A phenylalanine on an exposed strand marked one end of this site on the DUF4286 domain-containing protein from Flavobacteriaceae, and a strongly acidic loop marked the other. The binder was a nanobody, numbered here sequentially along its chain. All structures and binding effects described were computed, and none was measured.

Target sequence: MVIYNVTSNMSQSLEAEWLEWTREHIAQVLGTGLFMDARLTKVLVEEEDSSSTYSIQYKASSRESLDLYYEKYAPSLRKLAYDKFGETVLSFRTELEVIDEYRVHPNLN

Starting nanobody: QLQLVESGGGLVQAGGSMRLSCAASRNIVFMLLGWHRQAPGKQRELVAKILDDQKYYADSVKGRFTISRDNTKNTVYLQMNSLKVEDTAVYYCAALDFSAAKFYWGQGTQVTVSS

The two are predicted to dock like this:
């Protein structure tokens, strides 16, 4: 399982518009059928440059699914983002492989 | 803790060029890095920022200034060309460290552009 993580930074004046747009964008990415889910998160930091930062974790079911996304869908979907926001939204993309998962035990009655 | 140290400022004639450097005390790979400036009597303003290989410039400097980074040297640069008197300011390096969720400022370097 591979996590495709996209971190985006924008001015606070664009934050509401970007959030509205990105919810639709996430739906388009999930609509490819190549990801199991996505999580939209805000980076909790006091940004003294009046910016905001968000991270989206897309969970790809396999390396092959993510490769197919890059081949078939990423060029057009990234172009839609660039056409809307250009350089006013800066993004950083990383890939994370899930090695192990850990969880707490349920409470017993 | 992150320390940011600017260097390369000084006096330059209008139309000239200058390169600012900002040395970080640790790895900058997962950081958003930027340059801000504050002219006398004005509020601090964003000049440029860089995240990975993506760059943003304020309209007042677009086409004249170039931000870049060297992750192997933990350093971010601002190449300033075609300098104008209105570029006179204290220039501050800034970093947003996503892993620590903290924003850091350098102490600043003075740039003075004479006519």
């Amino acid at each position: 399982m591979v996590i495709y993580n996209v971190t985006s930074n924008m001015s606070q004046s664009l934050e509401a518009e970007w959030l509205e747009w990105t919810r639709e964008h996430i739906a388009q990415v999930l609509g490819t059928g190549l990801f199991m889910d996505a999580r939209l998160t805000k980076v909790l930091v006091e940004e003294e440059d009046s910016s905001s930062t968000y991270s989206i974790q897309y969970k790809a079911s396999s390396r092959e699914s993510l490769d197919l996304y890059y081949e078939k869908y990423a060029p057009s979907l990234r172009k839609l983002a660039y056409d809307k926001f250009g350089e006013t939204v800066l993004s950083f993309r990383t890939e994370l492989e899930v090695i192990d998962e850990y969880r707490v035990h349920p409470n017993l009655n | 803790q992150l320390q940011l140290v600017e260097s390369g400022g000084g006096l330059v004639q209008a139309g000239g060029s200058m390169r600012l450097s900002c040395a970080a005390s640790r790895n900058i790979v997962f950081m958003l890095l930027g340059w801000h400036r504050q002219a006398p009597g004005k509020q601090r303003e964003l000049v440029a920022k860089i995240l990975d290989d993506q760059k943003y410039y304020a309209d007042s400097v677009k086409g004249r200034f170039t931000i870049s980074r060297d992750n192997t040297k933990n350093t971010v640069y601002l190449q300033m060309n075609s300098l104008k008197v209105e570029d006179t300011a204290v220039y501050y390096c800034a970093a947003l460290d996503f892993s620590a969720a903290k924003f850091y400022w350098g102490q600043g370097t003075q740039v003075t552009v004479s006519s």

Each variant was made from the template, the best design at that point. Residues are the nanobody's unless identified as the target's.

## Variant 1

Q54→L/K55→A, in CDR2, scored below the starting design. Q54 had lain against target S91 and hydrogen-bonded to its backbone, whereas leucine, which has no polar side-chain group, only grazed target L90. Position 55 stayed peripheral. The missing bond may have outweighed a new contact between F30 and target T94.

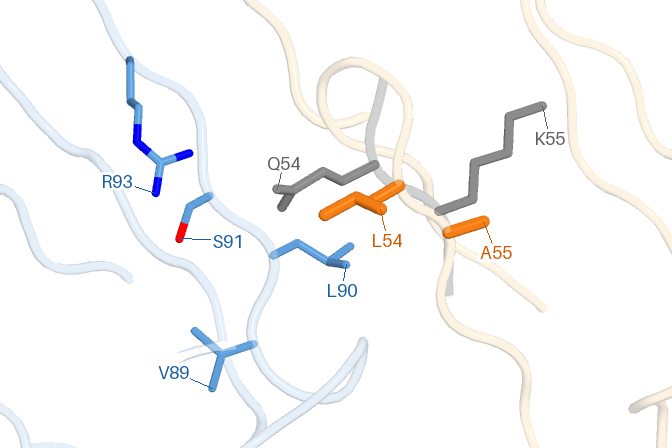
Q54→L/K55→A near target L90 and S91, with old side chains gray, new ones orange and target residues blue. These views use one predicted model apiece and draw its polar contacts as dashes; a bond that most other predictions lack is treated as absent in the text.

## Variant 2

L51→W/K55→T/F98→V brought a predicted gain and became the template. In CDR2, L51 had covered target L90, S91 and F92; tryptophan kept these and reached target T7, S8 and N9. In CDR3, V98 retained target T7 and exchanged target T53 for V43, while T55 remained marginal. A broad indole spanning two strands was a plausible cause, although no replacement was isolated.

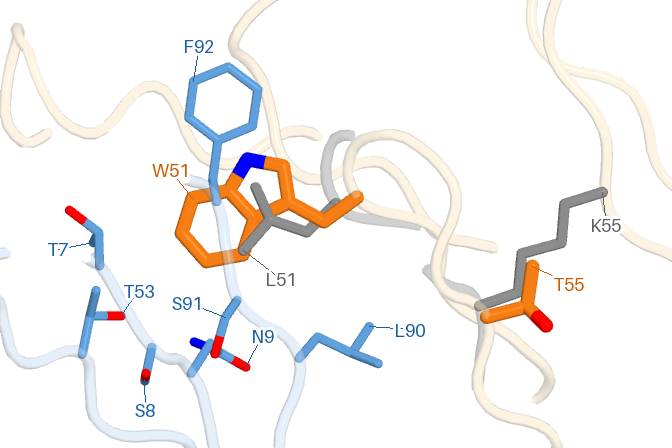
L51→W/K55→T beside target T7–N9 and L90–F92.

## Variant 3

L32→Q/I50→V/L96→E was predicted to be severely damaging, and no reliable binding arrangement emerged. L32 in CDR1 had rested on target N9, I50 had skimmed target L90, and L96 in CDR3 had met target V45 and E47. Glutamate so near the acidic loop may have been repelled.

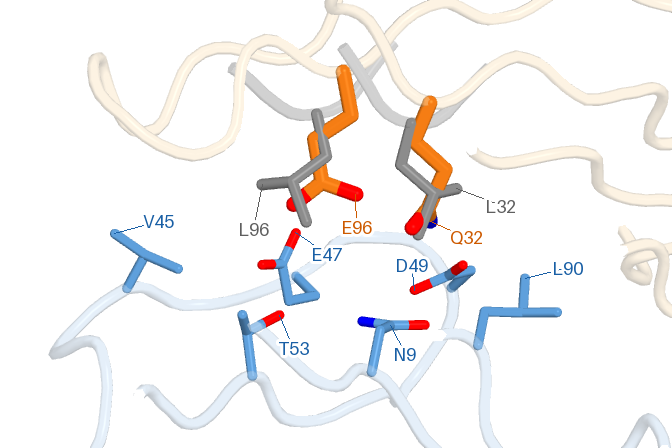
L96→E/L32→Q with target N9, V45 and E47.

## Variant 4

F30→Y/D52→F/L96→Y/V98→I scored far below the template and could not be placed with confidence. F30 and D52 had both contacted target F92, while L96 and V98 had lain against target V45 and V43, respectively. All four side chains grew, so crowding was one possible explanation.

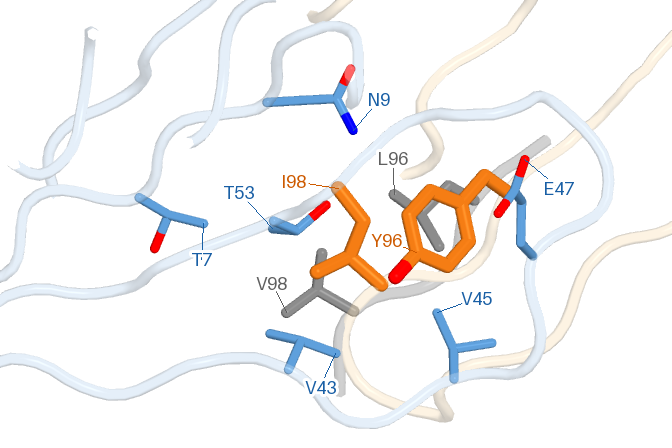
L96→Y/V98→I near target T7, V43 and V45.

## Variant 5

F30→Y/Q54→G was predicted to be advantageous and was carried forward. Y30 in CDR1 stayed on target F92. Glycine gave up the glutamine's hydrogen bond, but neighboring D53 now bonded to the backbone of target S91 and settled against target L90, which Y56 released. Glycine's flexibility may have let the loop bring D53 to the strand.

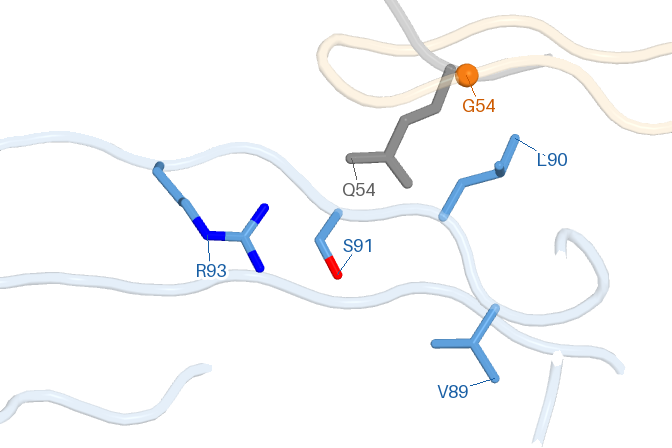
Q54→G alongside target V89, L90 and S91.

## Variant 6

V29→A/Y30→M/A100→E/F103→L scored above the template and replaced it. In CDR3, L103 kept the phenylalanine's contacts with target E47 and D49, dropped target E48, and added a backbone hydrogen bond to target E47. M30 still met target F92; A29 and E100 had no persistent contact.

Nearby, L96 shifted from target E47 to T53, H36 left target D49, and W105 lost its hydrogen bond to target E48. The smaller leucine may have fitted the acidic loop better, but its contribution was not separated from the others.

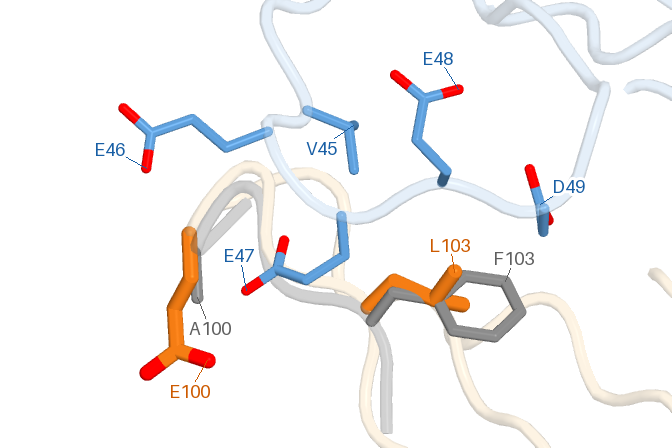
F103→L/A100→E by the target loop V45–D49.

## Variant 7

W51→L/L103→F, restoring two starting residues, caused a large predicted loss. Leucine no longer reached target T7–N9, F103 lacked the backbone bond to target E47, and D53 lost contacts with target L90 and S91. Renewed bonding between W105 and target E48 apparently could not compensate.

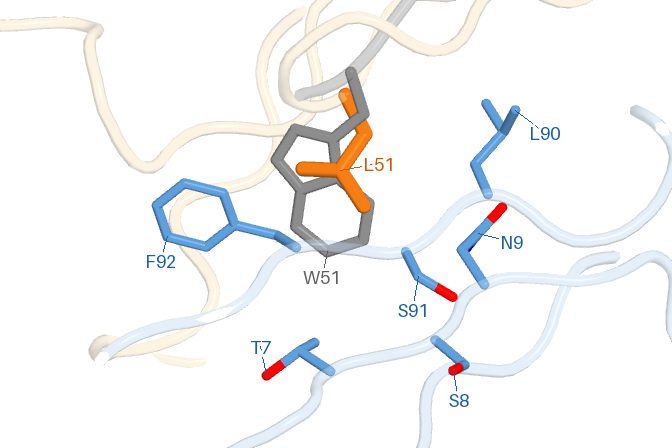
W51→L with target T7–N9 and L90–F92.

## Variant 8

V98→H/L103→K fell far below the template, leaving no dependable model of the complex. V98 had touched target T7 and V43, and L103 had lain along target E47 and D49. Although lysine complemented the loop's charge, two polar replacements may have sacrificed useful nonpolar packing.

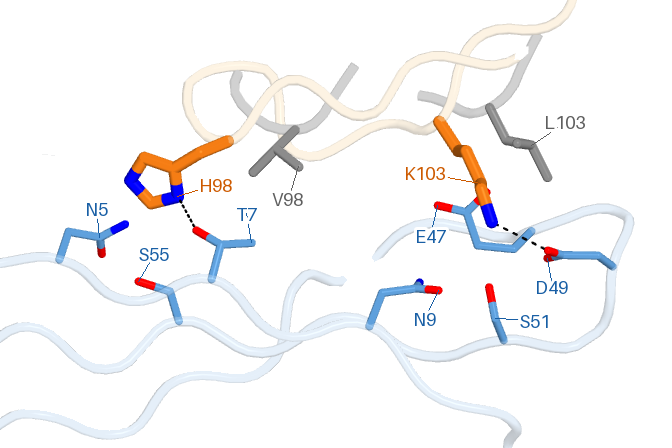
L103→K/V98→H near target T7, E47 and D49.

## Variant 9

A29→R/M30→Y/G54→S was predicted to be very damaging. R29 merely brushed target F92, Y30 kept the methionine's contact there, and S54, like glycine, hardly met target L90. The clearer change was that D53 lost packing and a hydrogen bond at target L90–S91, perhaps because serine disfavored a loop shape open to glycine.

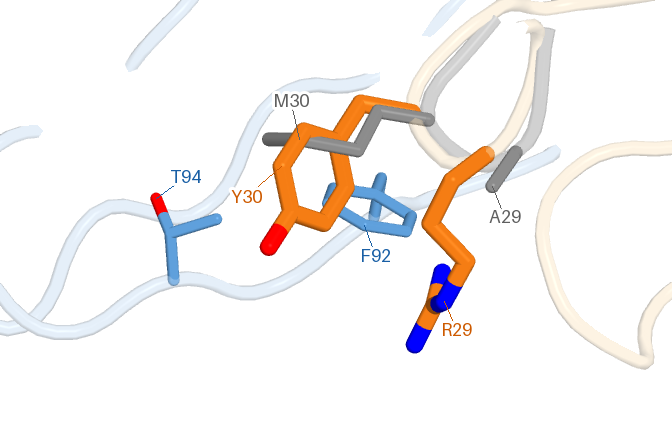
M30→Y/A29→R beside target F92 and T94.

## Variant 10

A large predicted loss followed W51→L/V98→F. F98 traded target V43 for T53, L51 fell short of target T7–N9, and D53 again loosened from target L90 and S91. The parallel with variant 7 suggested that tryptophan also helped position D53.

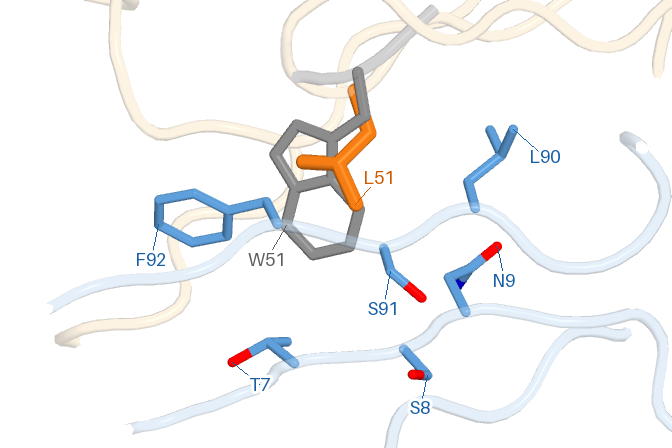
W51→L facing target T7, N9 and F92.

## Variant 11

W51→H/Y56→A/L103→N scored far below the template, with no trustworthy placement. The original residues had engaged the two target strands, target T88 and the acidic loop, respectively. Smaller or more polar side chains probably removed too much packing surface at once.

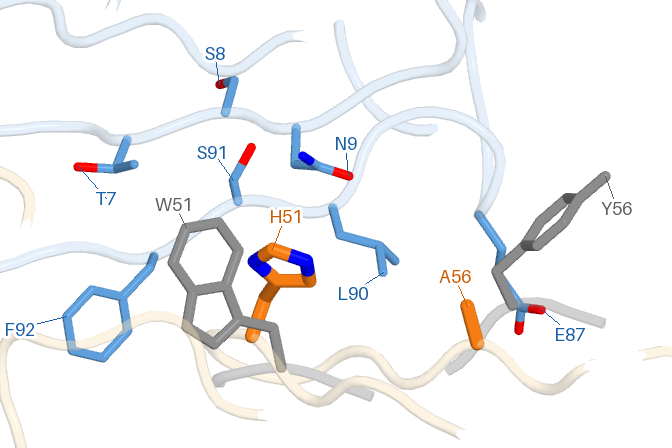
W51→H/Y56→A near target N9, E87 and L90.

## Variant 12

W51→L/G54→Q/L103→R produced a steep predicted loss. R103 formed a salt bridge with target E47 in place of leucine's packing and backbone bond, and Q54 recovered its hydrogen bond to target S91. These attractive polar contacts seemed insufficient once position 51 had withdrawn from target T7–N9 and D53 had lost contacts with target L90 and S91.

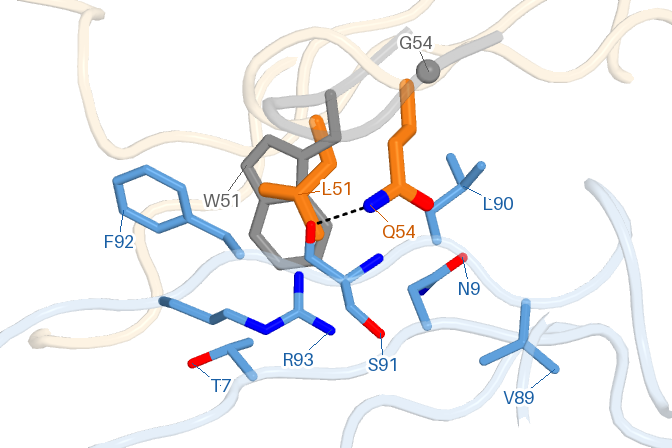
W51→L/G54→Q with target N9, L90 and S91.

## Variant 13

M30→Y/L96→V was predicted to be strongly damaging. Y30 stayed on target F92, but where L96 had pressed against target V45 and T53, valine only skimmed target V45 and E47. L103 also lost its backbone bond to target E47. Since an earlier template had carried Y30, the shortened side chain at 96 was the likelier cause, though not an isolated one.

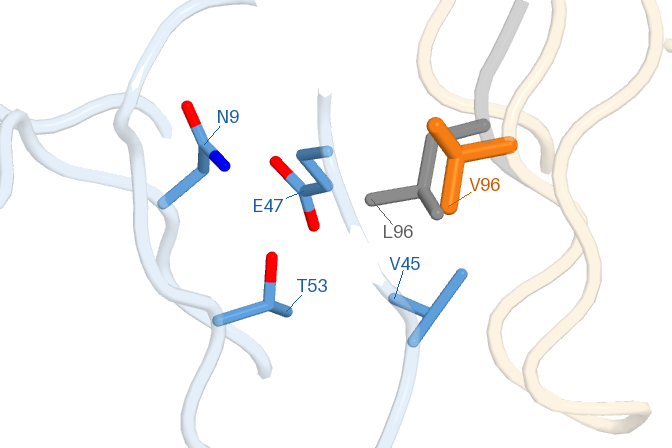
L96→V among target V45, E47 and T53.

## Variant 14

W51→L/T55→K/V98→F/L103→F scored far below the template. These reversions restored several starting contacts, including H36 with target D49 and W105 with target E48, while position 55 stayed marginal. Gone were the contacts of position 51 with target T7–N9, position 98 with target V43 and D53 with target L90–S91, along with the backbone bond to target E47.

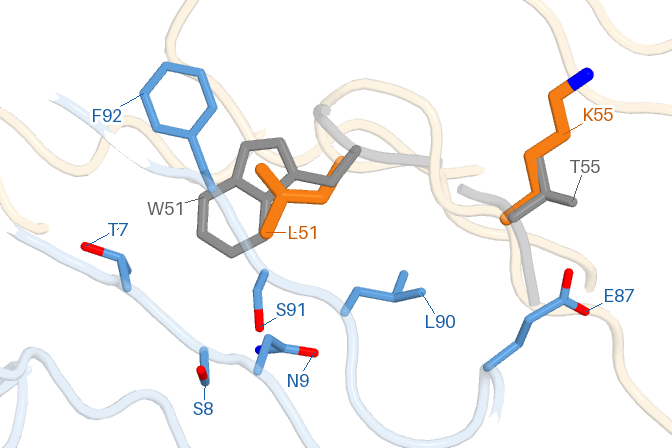
W51→L/T55→K beside target N9, E87 and L90.

## Variant 15

M30→F/W51→N/D53→N/Y56→S gave a large predicted loss and no credible bound structure. All four positions had lined the target's T88–F92 stretch. Asparagine could hardly match the surface of tryptophan, but the individual effects remained unresolved.

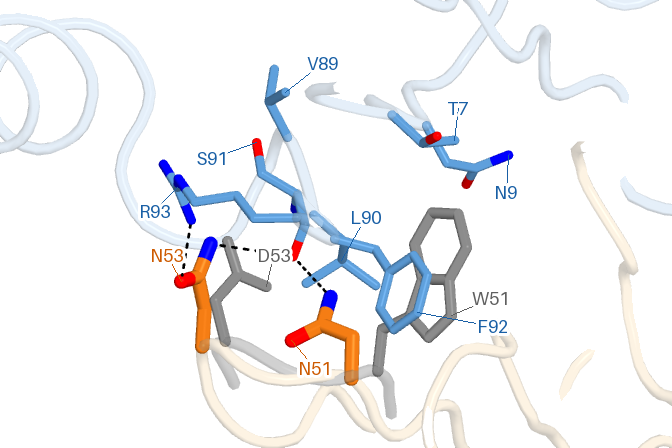
W51→N/D53→N near target L90, S91 and F92.

## Variant 16

W51→F/L103→Q scored below the template. Phenylalanine held target T7 and L90–F92 but missed target S8 and N9, and D53 lost contacts with the strand. Q103 bonded to the backbone of target E48 instead of engaging target E47. New salt bridges, from R44 to target E48 and K49 to target D49, may have softened the loss.

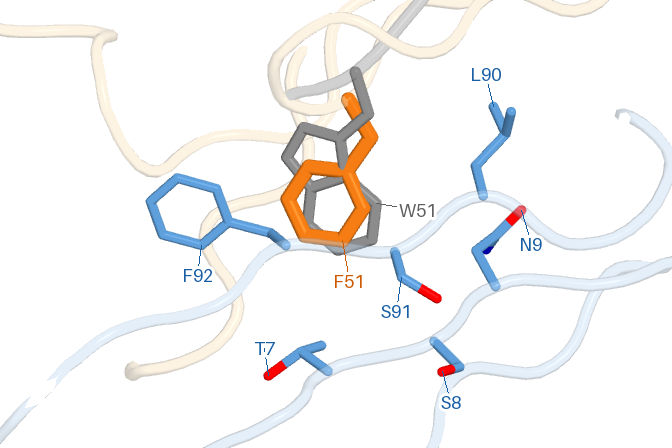
W51→F with target T7–N9 and L90–F92.

## Variant 17

D52→V/D53→Y/V98→F/A101→Y was predicted to be highly damaging, and its position on the target was uncertain. The aspartates had contacted target L90–F92, V98 had met target T7 and V43, and A101 had lightly bordered target V43–E47. Three added aromatic rings may have been too bulky.

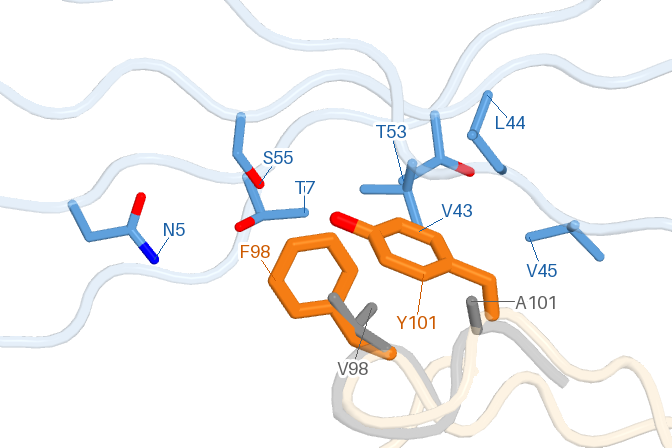
A101→Y/V98→F, overlaid on the earlier design's pose, near target T7 and V43–V45.

## Variant 18

W51→F/T55→M/Y56→L led to a heavy predicted loss. F51 again missed target S8 and N9, and D53 lost its packing and a hydrogen bond. L56 contacted target L90 rather than T88, while M55 stayed peripheral. The salt bridges of variant 16 reappeared, suggesting that added charge pairs could not offset these changes.

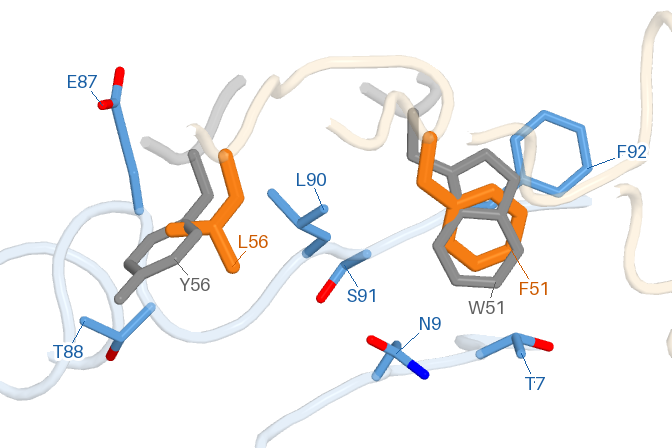
W51→F/Y56→L beside target N9, T88 and L90.

## Variant 19

K49→S/Y56→M/A101→M scored far below the template and yielded no convincing complex. K49 in CDR2 had hydrogen-bonded to target N9 and leaned on target L90, a reach serine probably lacked. Removing the ring beside target T88, or enlarging A101 beside the acidic loop, could also have contributed.

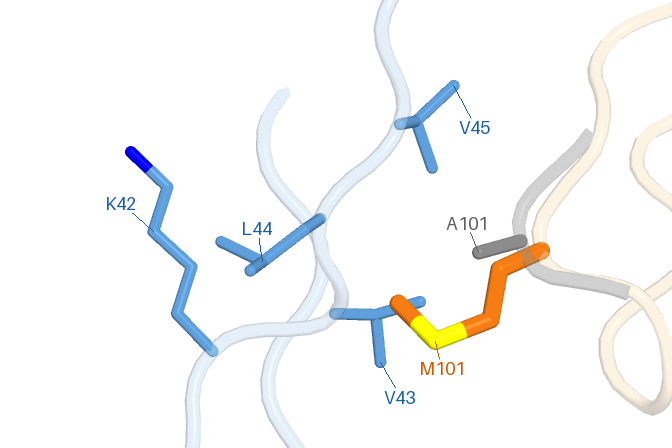
A101→M, overlaid on the earlier design's pose, near target K42–V45.

## The resulting design

Variant 6 was the best overall and scored far above the start, with a confidently predicted interface. It carried V29→A/F30→M/L51→W/Q54→G/K55→T/F98→V/A100→E/F103→L, accumulated through variants 2, 5 and 6.

Final nanobody: QLQLVESGGGLVQAGGSMRLSCAASRNIAMMLLGWHRQAPGKQRELVAKIWDDGTYYADSVKGRFTISRDNTKNTVYLQMNSLKVEDTAVYYCAALDVSEAKLYWGQGTQVTVSS

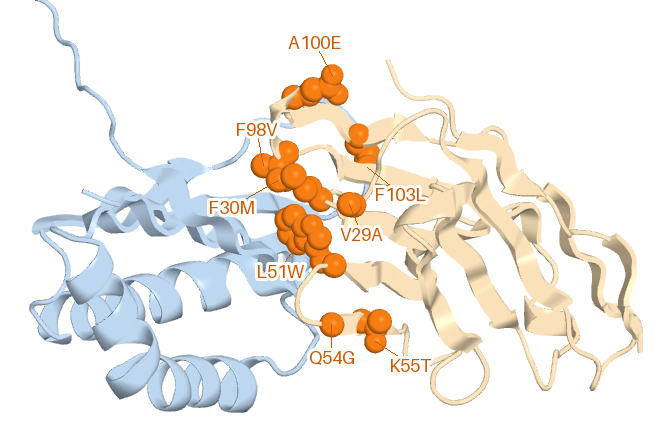
The final complex, with the target pale blue, the nanobody pale orange and side chains differing from the start as orange spheres.

## What the predictions favored

Because replacements always came in groups, preferences at single positions remained inferences. On the strands, the predictions favored a large aromatic at 51, where tryptophan spanned target T7–N9 and L90–F92. Together with glycine at 54, it appeared to let D53 bond to the backbone of target S91. Around them, the long polar K49 and nonpolar L32 met target N9, M30 and D52 met target F92, and aromatic Y56 met target T88.

Toward the acidic loop, the predictions favored aliphatic side chains: L96 against target V45 and T53, V98 against target T7 and V43, and L103 along target E47 and D49. K102 supplied a salt bridge to target E47, and framework W105 rested on target D49. They disfavored combinations that shrank 51, replaced G54, changed the size or charge of L96, added bulk at 98 or 101, or put polar or positive residues at 103, despite the negative charge nearby.